# A helical minibinder on a bacterial macro domain

The binder covers a surface of a bacterial macro domain protein made of glycine-rich loops and an adjoining helix, with exposed hydrophobic side chains and several arginines. The binder itself has 65 residues, forming two helices joined by a loop.

Target sequence: MPLHIKQQDITTLHVDAIVNAANTRLRMGGGVCGAIFRAADPFRLQEACDALAPISTGDAVATPGFNLPARYVIHTAGPIWRGGNANEEQLLRACYRHSLELAAARGCTSIAFPLISAGIYGYPKQEAFDVACDEIQQFLANSDMDVTLALYR

Starting binder: GEEELEDLEVFLRELMENIIAGLFDEAEKAGKSEELFDIVLPIANKIEKIFEEQFEEVNEEMKKQ

Predicted starting complex, target first:
Amino acid sequence: MPLHIKQQDITTLHVDAIVNAANTRLRMGGGVCGAIFRAADPFRLQEACDALAPISTGDAVATPGFNLPARYVIHTAGPIWRGGNANEEQLLRACYRHSLELAAARGCTSIAFPLISAGIYGYPKQEAFDVACDEIQQFLANSDMDVTLALYR
Amino acid sequence: GEEELEDLEVFLRELMENIIAGLFDEAEKAGKSEELFDIVLPIANKIEKIFEEQFEEVNEEMKKQ
């Protein structure tokens, strides 16, 4: 299956799982995180997140999607950019890999990602994009998952 | 130096995240309402944009040096 790249609000996508660019505390924030919380039901989603928090950078956990078209929200905590020498690339790759593996384990056949860490966490956008594509394409070598990279902002 | 600037950027990104978390925490304490969340979310987005613009300006100034 090809990787789809779309300029679209991730919260509107009809996929089995959407990925939230989360913080390690799984708390509401701005950006794509805030949009997901708003669309899902901020208070029910926060309650579900509180039962799973905290997570480590690079980890992924799943909650229901509540009022989203998606069945699940997969929350993954990307690295804050520290200049590239603090294992940021491997942590970012782990976010994609663990999210894909978790979605597959939950029986998902479709998933959508934001560009993890490329917003306020400061990961250089082109590098973050290249990592996302590379890691997703490696997964797709042995999977029929339908993957969308939702570039919106 | 450049290392000191990178440490400052990390500190400021973490500070911004804590400010936004505090904003949502206060909104939750005031009541769990969709109306209150709809006021807070645009504010959080503006805060993030202000911080991102400041980081861009600092990085652009460093490139000129």

All structures and effects on binding described here come from computational prediction, not from experiments. Each step makes one swap in the binder and compares it with the parent sequence, meaning the best design so far.

## 1. F24G

F24G, in helix 1, is predicted to diminish binding and is not kept. The phenylalanine rests against target M28 and G29, whereas the glycine variant cannot be placed reliably on the target. Glycine probably costs both hydrophobic packing and helix stability.

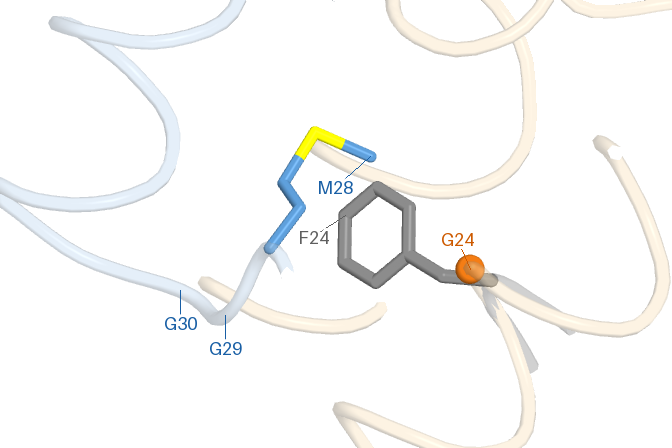
F24G beside target M28, G29 and G30, with the old side chain in gray, the new one in orange and target residues in blue. Each close-up shows one of several predicted models, with close polar atoms joined by dashes; a bond that most other predictions lack is treated as absent in the text.

## 2. F55V

F55V, in helix 2, is predicted to boost binding and enters the parent sequence. Neither side chain touches the target consistently here, and binder V10 loses its packing against target I80. The contacts do not explain the gain.

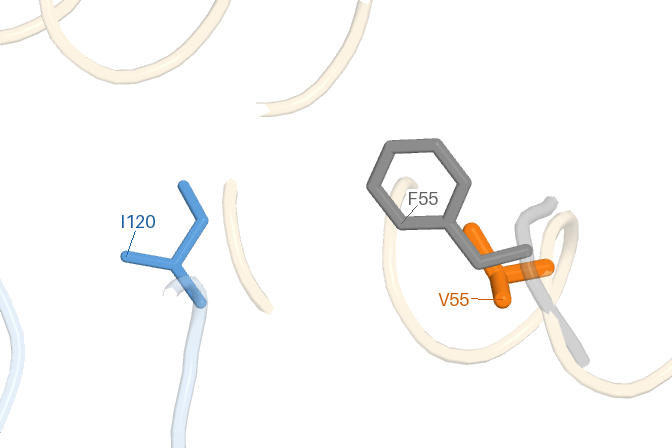
F55V near target I120.

## 3. A27V

A27V brings a large predicted boost in binding and is carried forward. Alanine, late in helix 1, has no lasting contact, but valine reaches target F43. The added hydrophobic packing seems to outweigh a new close approach between like charges, binder E34 and target D41.

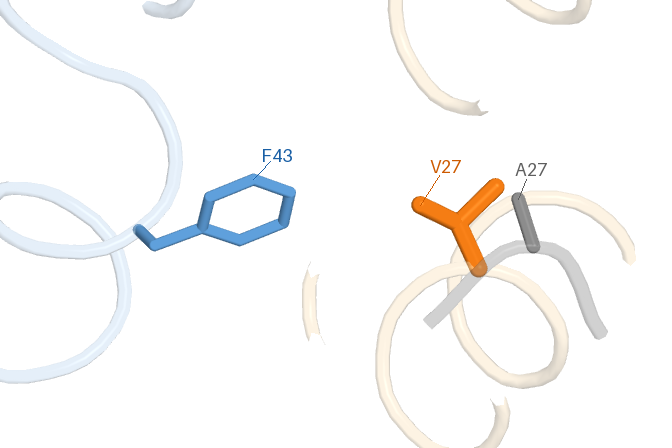
A27V beside target F43.

## 4. K32L

Swapping the binder's loop residue K32 for leucine is predicted to diminish binding sharply, so lysine stays. Lysine lies against target F43. Leucine touches both target M28 and F43, but binder V27 loses its hold on F43, and the like-charge approach from step 3 disappears too. Leucine may be displacing a more useful contact than it adds.

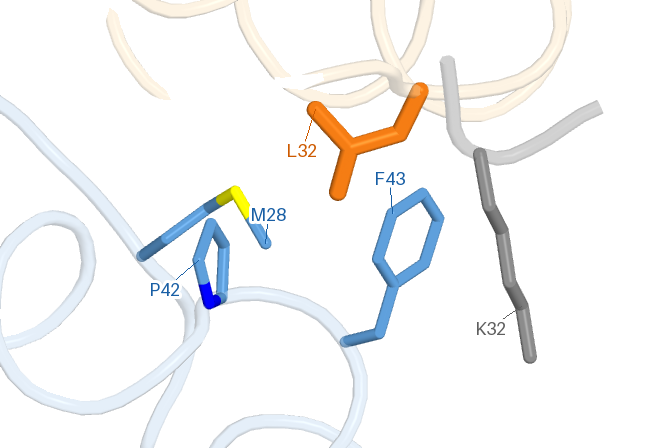
K32L with target M28, P42 and F43.

## 5. R13V

R13V, in helix 1, is predicted to boost binding and joins the parent sequence. Arginine lies across target I80, I120, Y121 and G122 and hydrogen-bonds to the I120 backbone. Valine gives up that bond but still packs against I80, I120 and Y121, a hydrophobic patch that plausibly suits a compact, uncharged side chain.

Shifts elsewhere may contribute. Binder E6 and D7 engage target R82, and binder E9 meets target W81. Meanwhile binder E14 leaves target I80 and R82, and binder F24 leaves target G29.

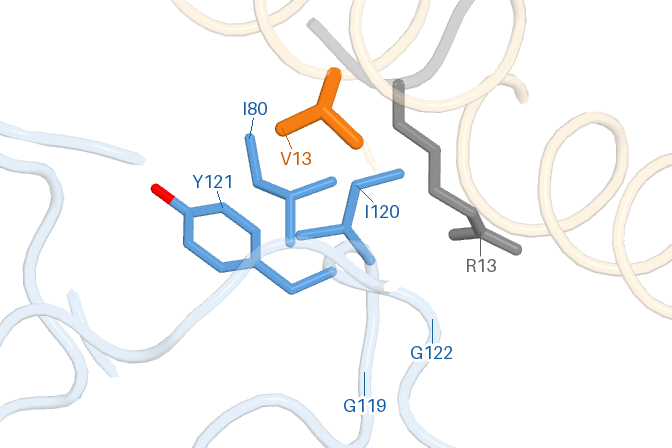
R13V among target I80, G119, I120, Y121 and G122.

## 6. E52Q

E52Q leaves predicted binding about the same and is not adopted. This helix 2 glutamate sits against target G119 and I120, and glutamine retains the I120 contact. The negative charge appears dispensable.

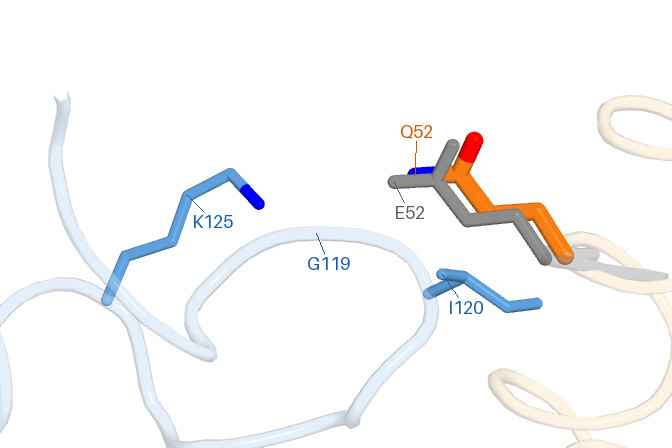
E52Q with target G119, I120 and K125.

## 7. E6D

With E6D, predicted binding hardly moves, and the parent sequence stands. Early in helix 1, glutamate packs against target R82 and forms a salt bridge with it. The shorter aspartate keeps only the packing, suggesting that the bridge adds little.

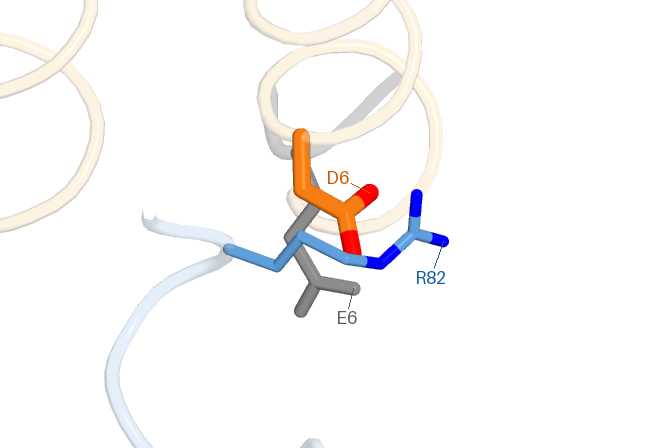
E6D beside target R82.

## 8. F51K

F51K is predicted to diminish binding greatly and is dropped. The helix 2 phenylalanine only grazes target I120, yet the lysine variant has no dependable bound arrangement. So light a contact does not explain the loss; the ring may instead support the binder's own hydrophobic core.

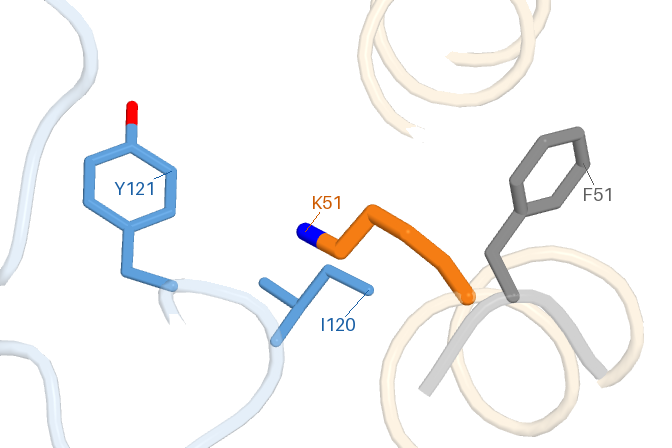
F51K near target I120 and Y121, with the variant laid onto the earlier design's pose.

## 9. V55D

Predicted binding diminishes with V55D, so valine remains. In the current parent sequence, V55 packs against target I120, while aspartate merely brushes the target loop from G119 to G122. Binder E9 and E17 also lose target W81 and N23, respectively, although binder F24 regains target G29. A carboxylate is probably a poor partner for the nonpolar isoleucine.

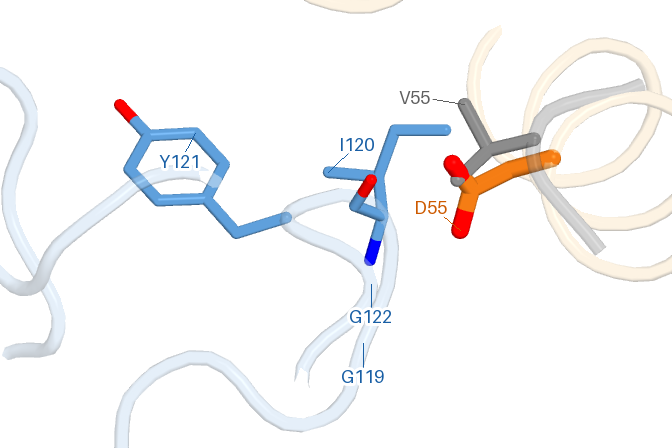
V55D with target G119, I120, Y121 and G122.

## 10. E6P

E6P is predicted to leave binding essentially unchanged and is not kept. Proline abandons the contacts with target R82. Binder E9 also leaves target W81, and binder E28 loses its salt bridge to target R27. Proline may be tolerated because it sits near the start of the helix, where it disrupts less.

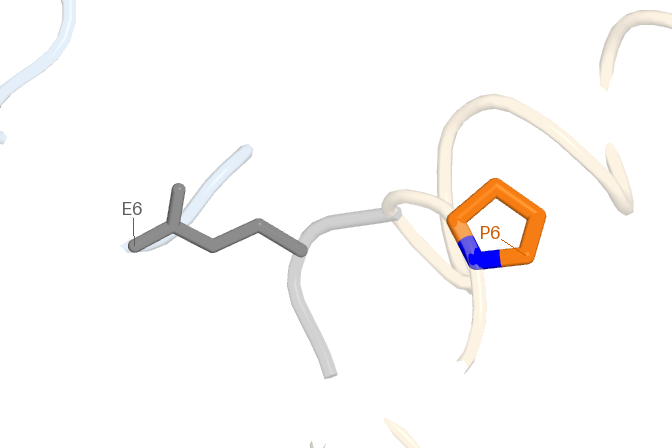
E6P with the old binder laid onto the new pose and no target residue close enough to draw.

## 11. E9Y

E9Y makes no clear difference to predicted binding, and the parent sequence holds. In place of glutamate's contact with target W81, this helix 1 tyrosine meets target I80 and G122 and hydrogen-bonds to the target's I120 backbone. Binder N59 loses its hydrogen bond to the backbone of target G122, so the gains and losses may cancel.

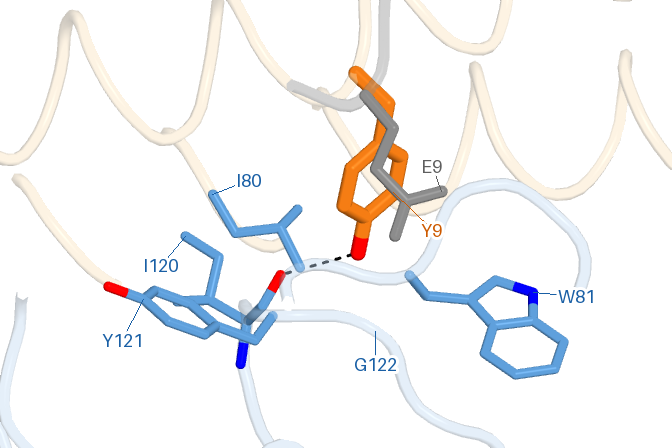
E9Y among target I80, W81, I120, Y121 and G122.

## 12. F37E

F37E is predicted to diminish binding severely and is discarded. From helix 2, the phenylalanine nestles among target M28, R38, P42 and F43; glutamate holds none of them. The binder's E28 and D38 lose their salt bridges to target R27 and R38, and binder S33 replaces K32 against target F43. A charge seems unable to stand in for the ring's broad nonpolar surface.

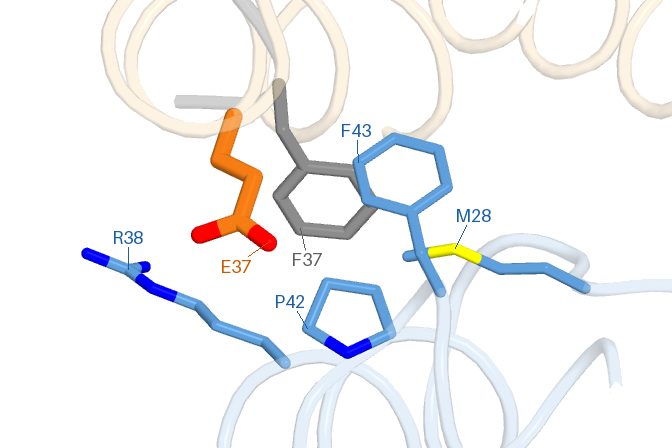
F37E with target M28, R38, P42 and F43.

## 13. E6Q

Predicted binding stays level with E6Q, so glutamate is retained. Glutamine still lies against target R82 but trades the salt bridge for a hydrogen bond to its backbone. Together with aspartate and proline, this points to a permissive position.

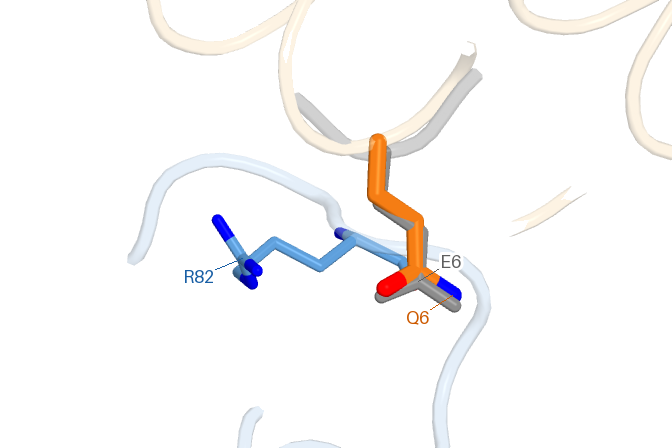
E6Q beside target R82.

## 14. F37A

The swap F37A is predicted to diminish binding and is set aside. Alanine loses target M28 and R38 and only skims P42 and F43, while the bridge from binder E28 to target R27 breaks. The penalty is milder than with glutamate, suggesting that removing the ring is costly and adding a negative charge costs more.

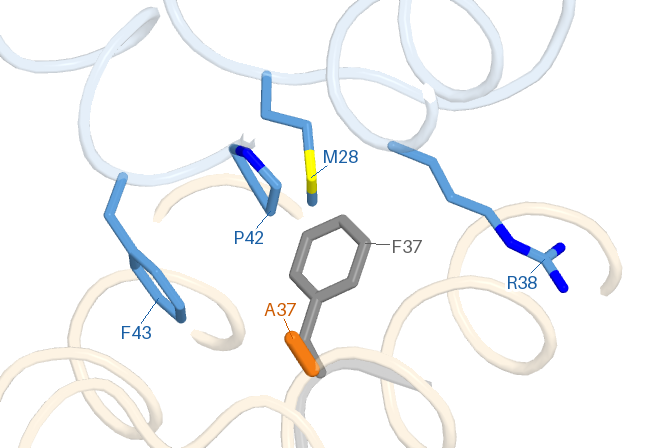
F37A with target M28, R38, P42 and F43.

## 15. E48L

With E48L, binding is predicted to diminish steeply, so glutamate stays. Both side chains pack from helix 2 against target G30 and I120, but only glutamate hydrogen-bonds to the backbone of target G30 and G31. Exposed backbone NH groups in glycine-rich loops often hold anions, which likely explains the preference.

Binder E9 also loses target W81. New contacts from binder F24, F51 and E52 to target G29, I120 and K125, respectively, do not make up the deficit.

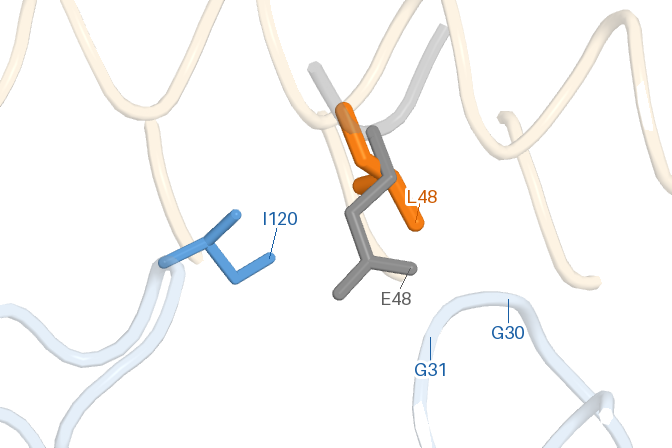
E48L beside target G30, G31 and I120.

## 16. D7K

D7K has little predicted effect on binding and is not carried forward. The helix 1 aspartate forms a salt bridge with target R82, whereas lysine finds no regular partner. Tolerance of a charge reversal suggests that this bridge matters little.

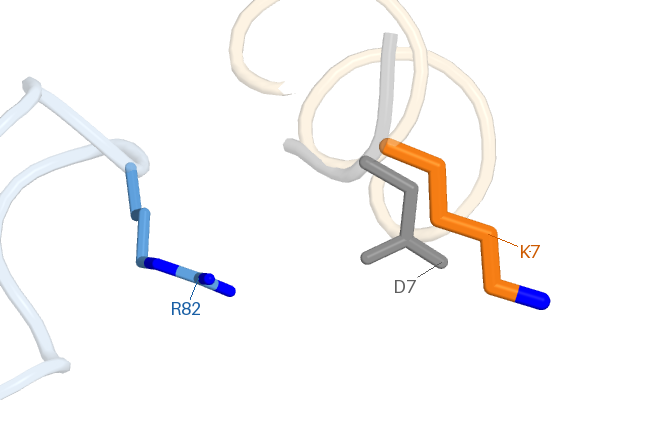
D7K near target R82.

## 17. E9A

E9A is predicted to boost binding and becomes part of the parent sequence. Glutamate packs against target W81, which alanine scarcely reaches, so contacts do not account for the gain. Alanine's strong preference for helices, greater than that of glutamate or tyrosine, is one possible reason.

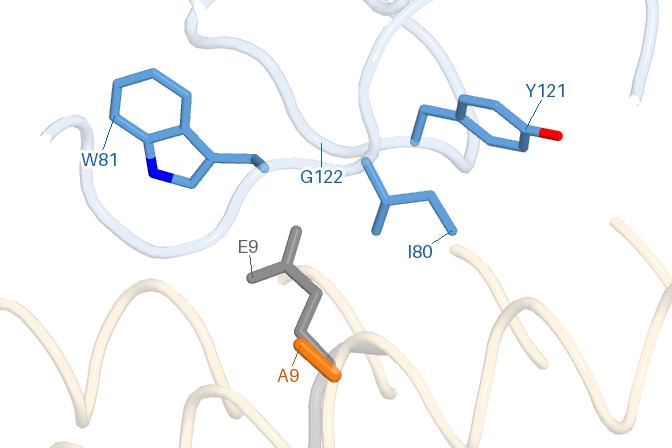
E9A with target I80, W81, Y121 and G122.

## 18. D7E

D7E leaves predicted binding much as it was, and aspartate is retained. Despite having the same charge, the longer glutamate does not sustain the salt bridge to target R82. As with lysine, the bridge appears expendable.

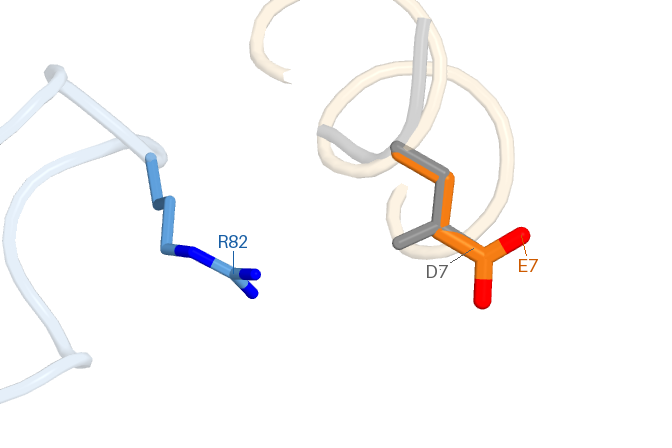
D7E near target R82.

## 19. F24Y

F24Y is predicted to be roughly neutral for binding and is not adopted. Tyrosine preserves the packing against target M28, though binder E28 loses its bridge to target R27. Set beside the glycine result, this suggests that the ring's bulk is useful and an added hydroxyl is tolerated.

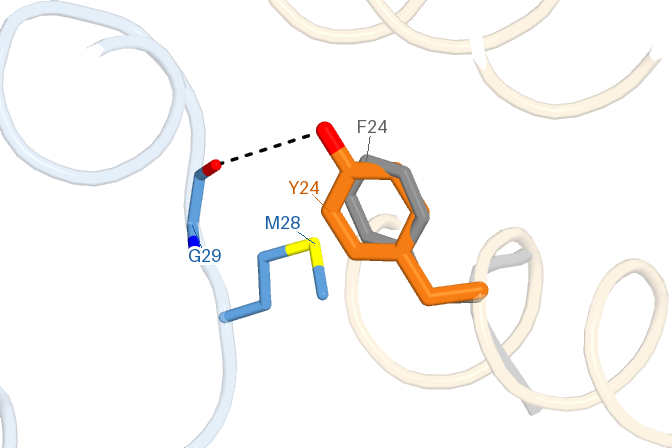
F24Y beside target M28 and G29.

## The resulting design

The best design carries E9A, R13V, A27V and F55V, and is predicted to bind far better than the starting binder.

Final binder: GEEELEDLAVFLVELMENIIAGLFDEVEKAGKSEELFDIVLPIANKIEKIFEEQVEEVNEEMKKQ

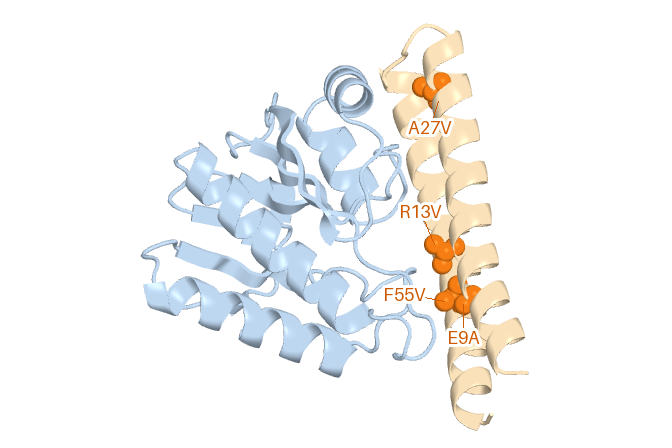
The whole final complex, with the target in pale blue, the binder in pale orange and side chains that differ from the start as orange spheres.

## What this target wants from a binder

The predictions favor hydrophobic packing at two patches, plus a polar anchor. Around target M28 and F43, they favor aromatic rings at binder positions 24 and 37 and valine at 27, with lysine preferred to leucine at 32. Around target I80, I120 and Y121, they favor compact valines at binder positions 13 and 55. The anchor is binder E48, whose carboxylate meets the backbone of target G30 and G31. Phenylalanine at binder position 51 and alanine at 9 are also favored, despite little direct contact.

Binder positions 6 and 7 accept every swap tried, even when their salt bridges to target R82 are lost, and position 52 accepts glutamine. The changes to avoid in the binder, according to the predictions, are stripping the rings from 24 or 37, placing acids at 37 or 55 or lysine at 51, and putting leucine at 32 or 48.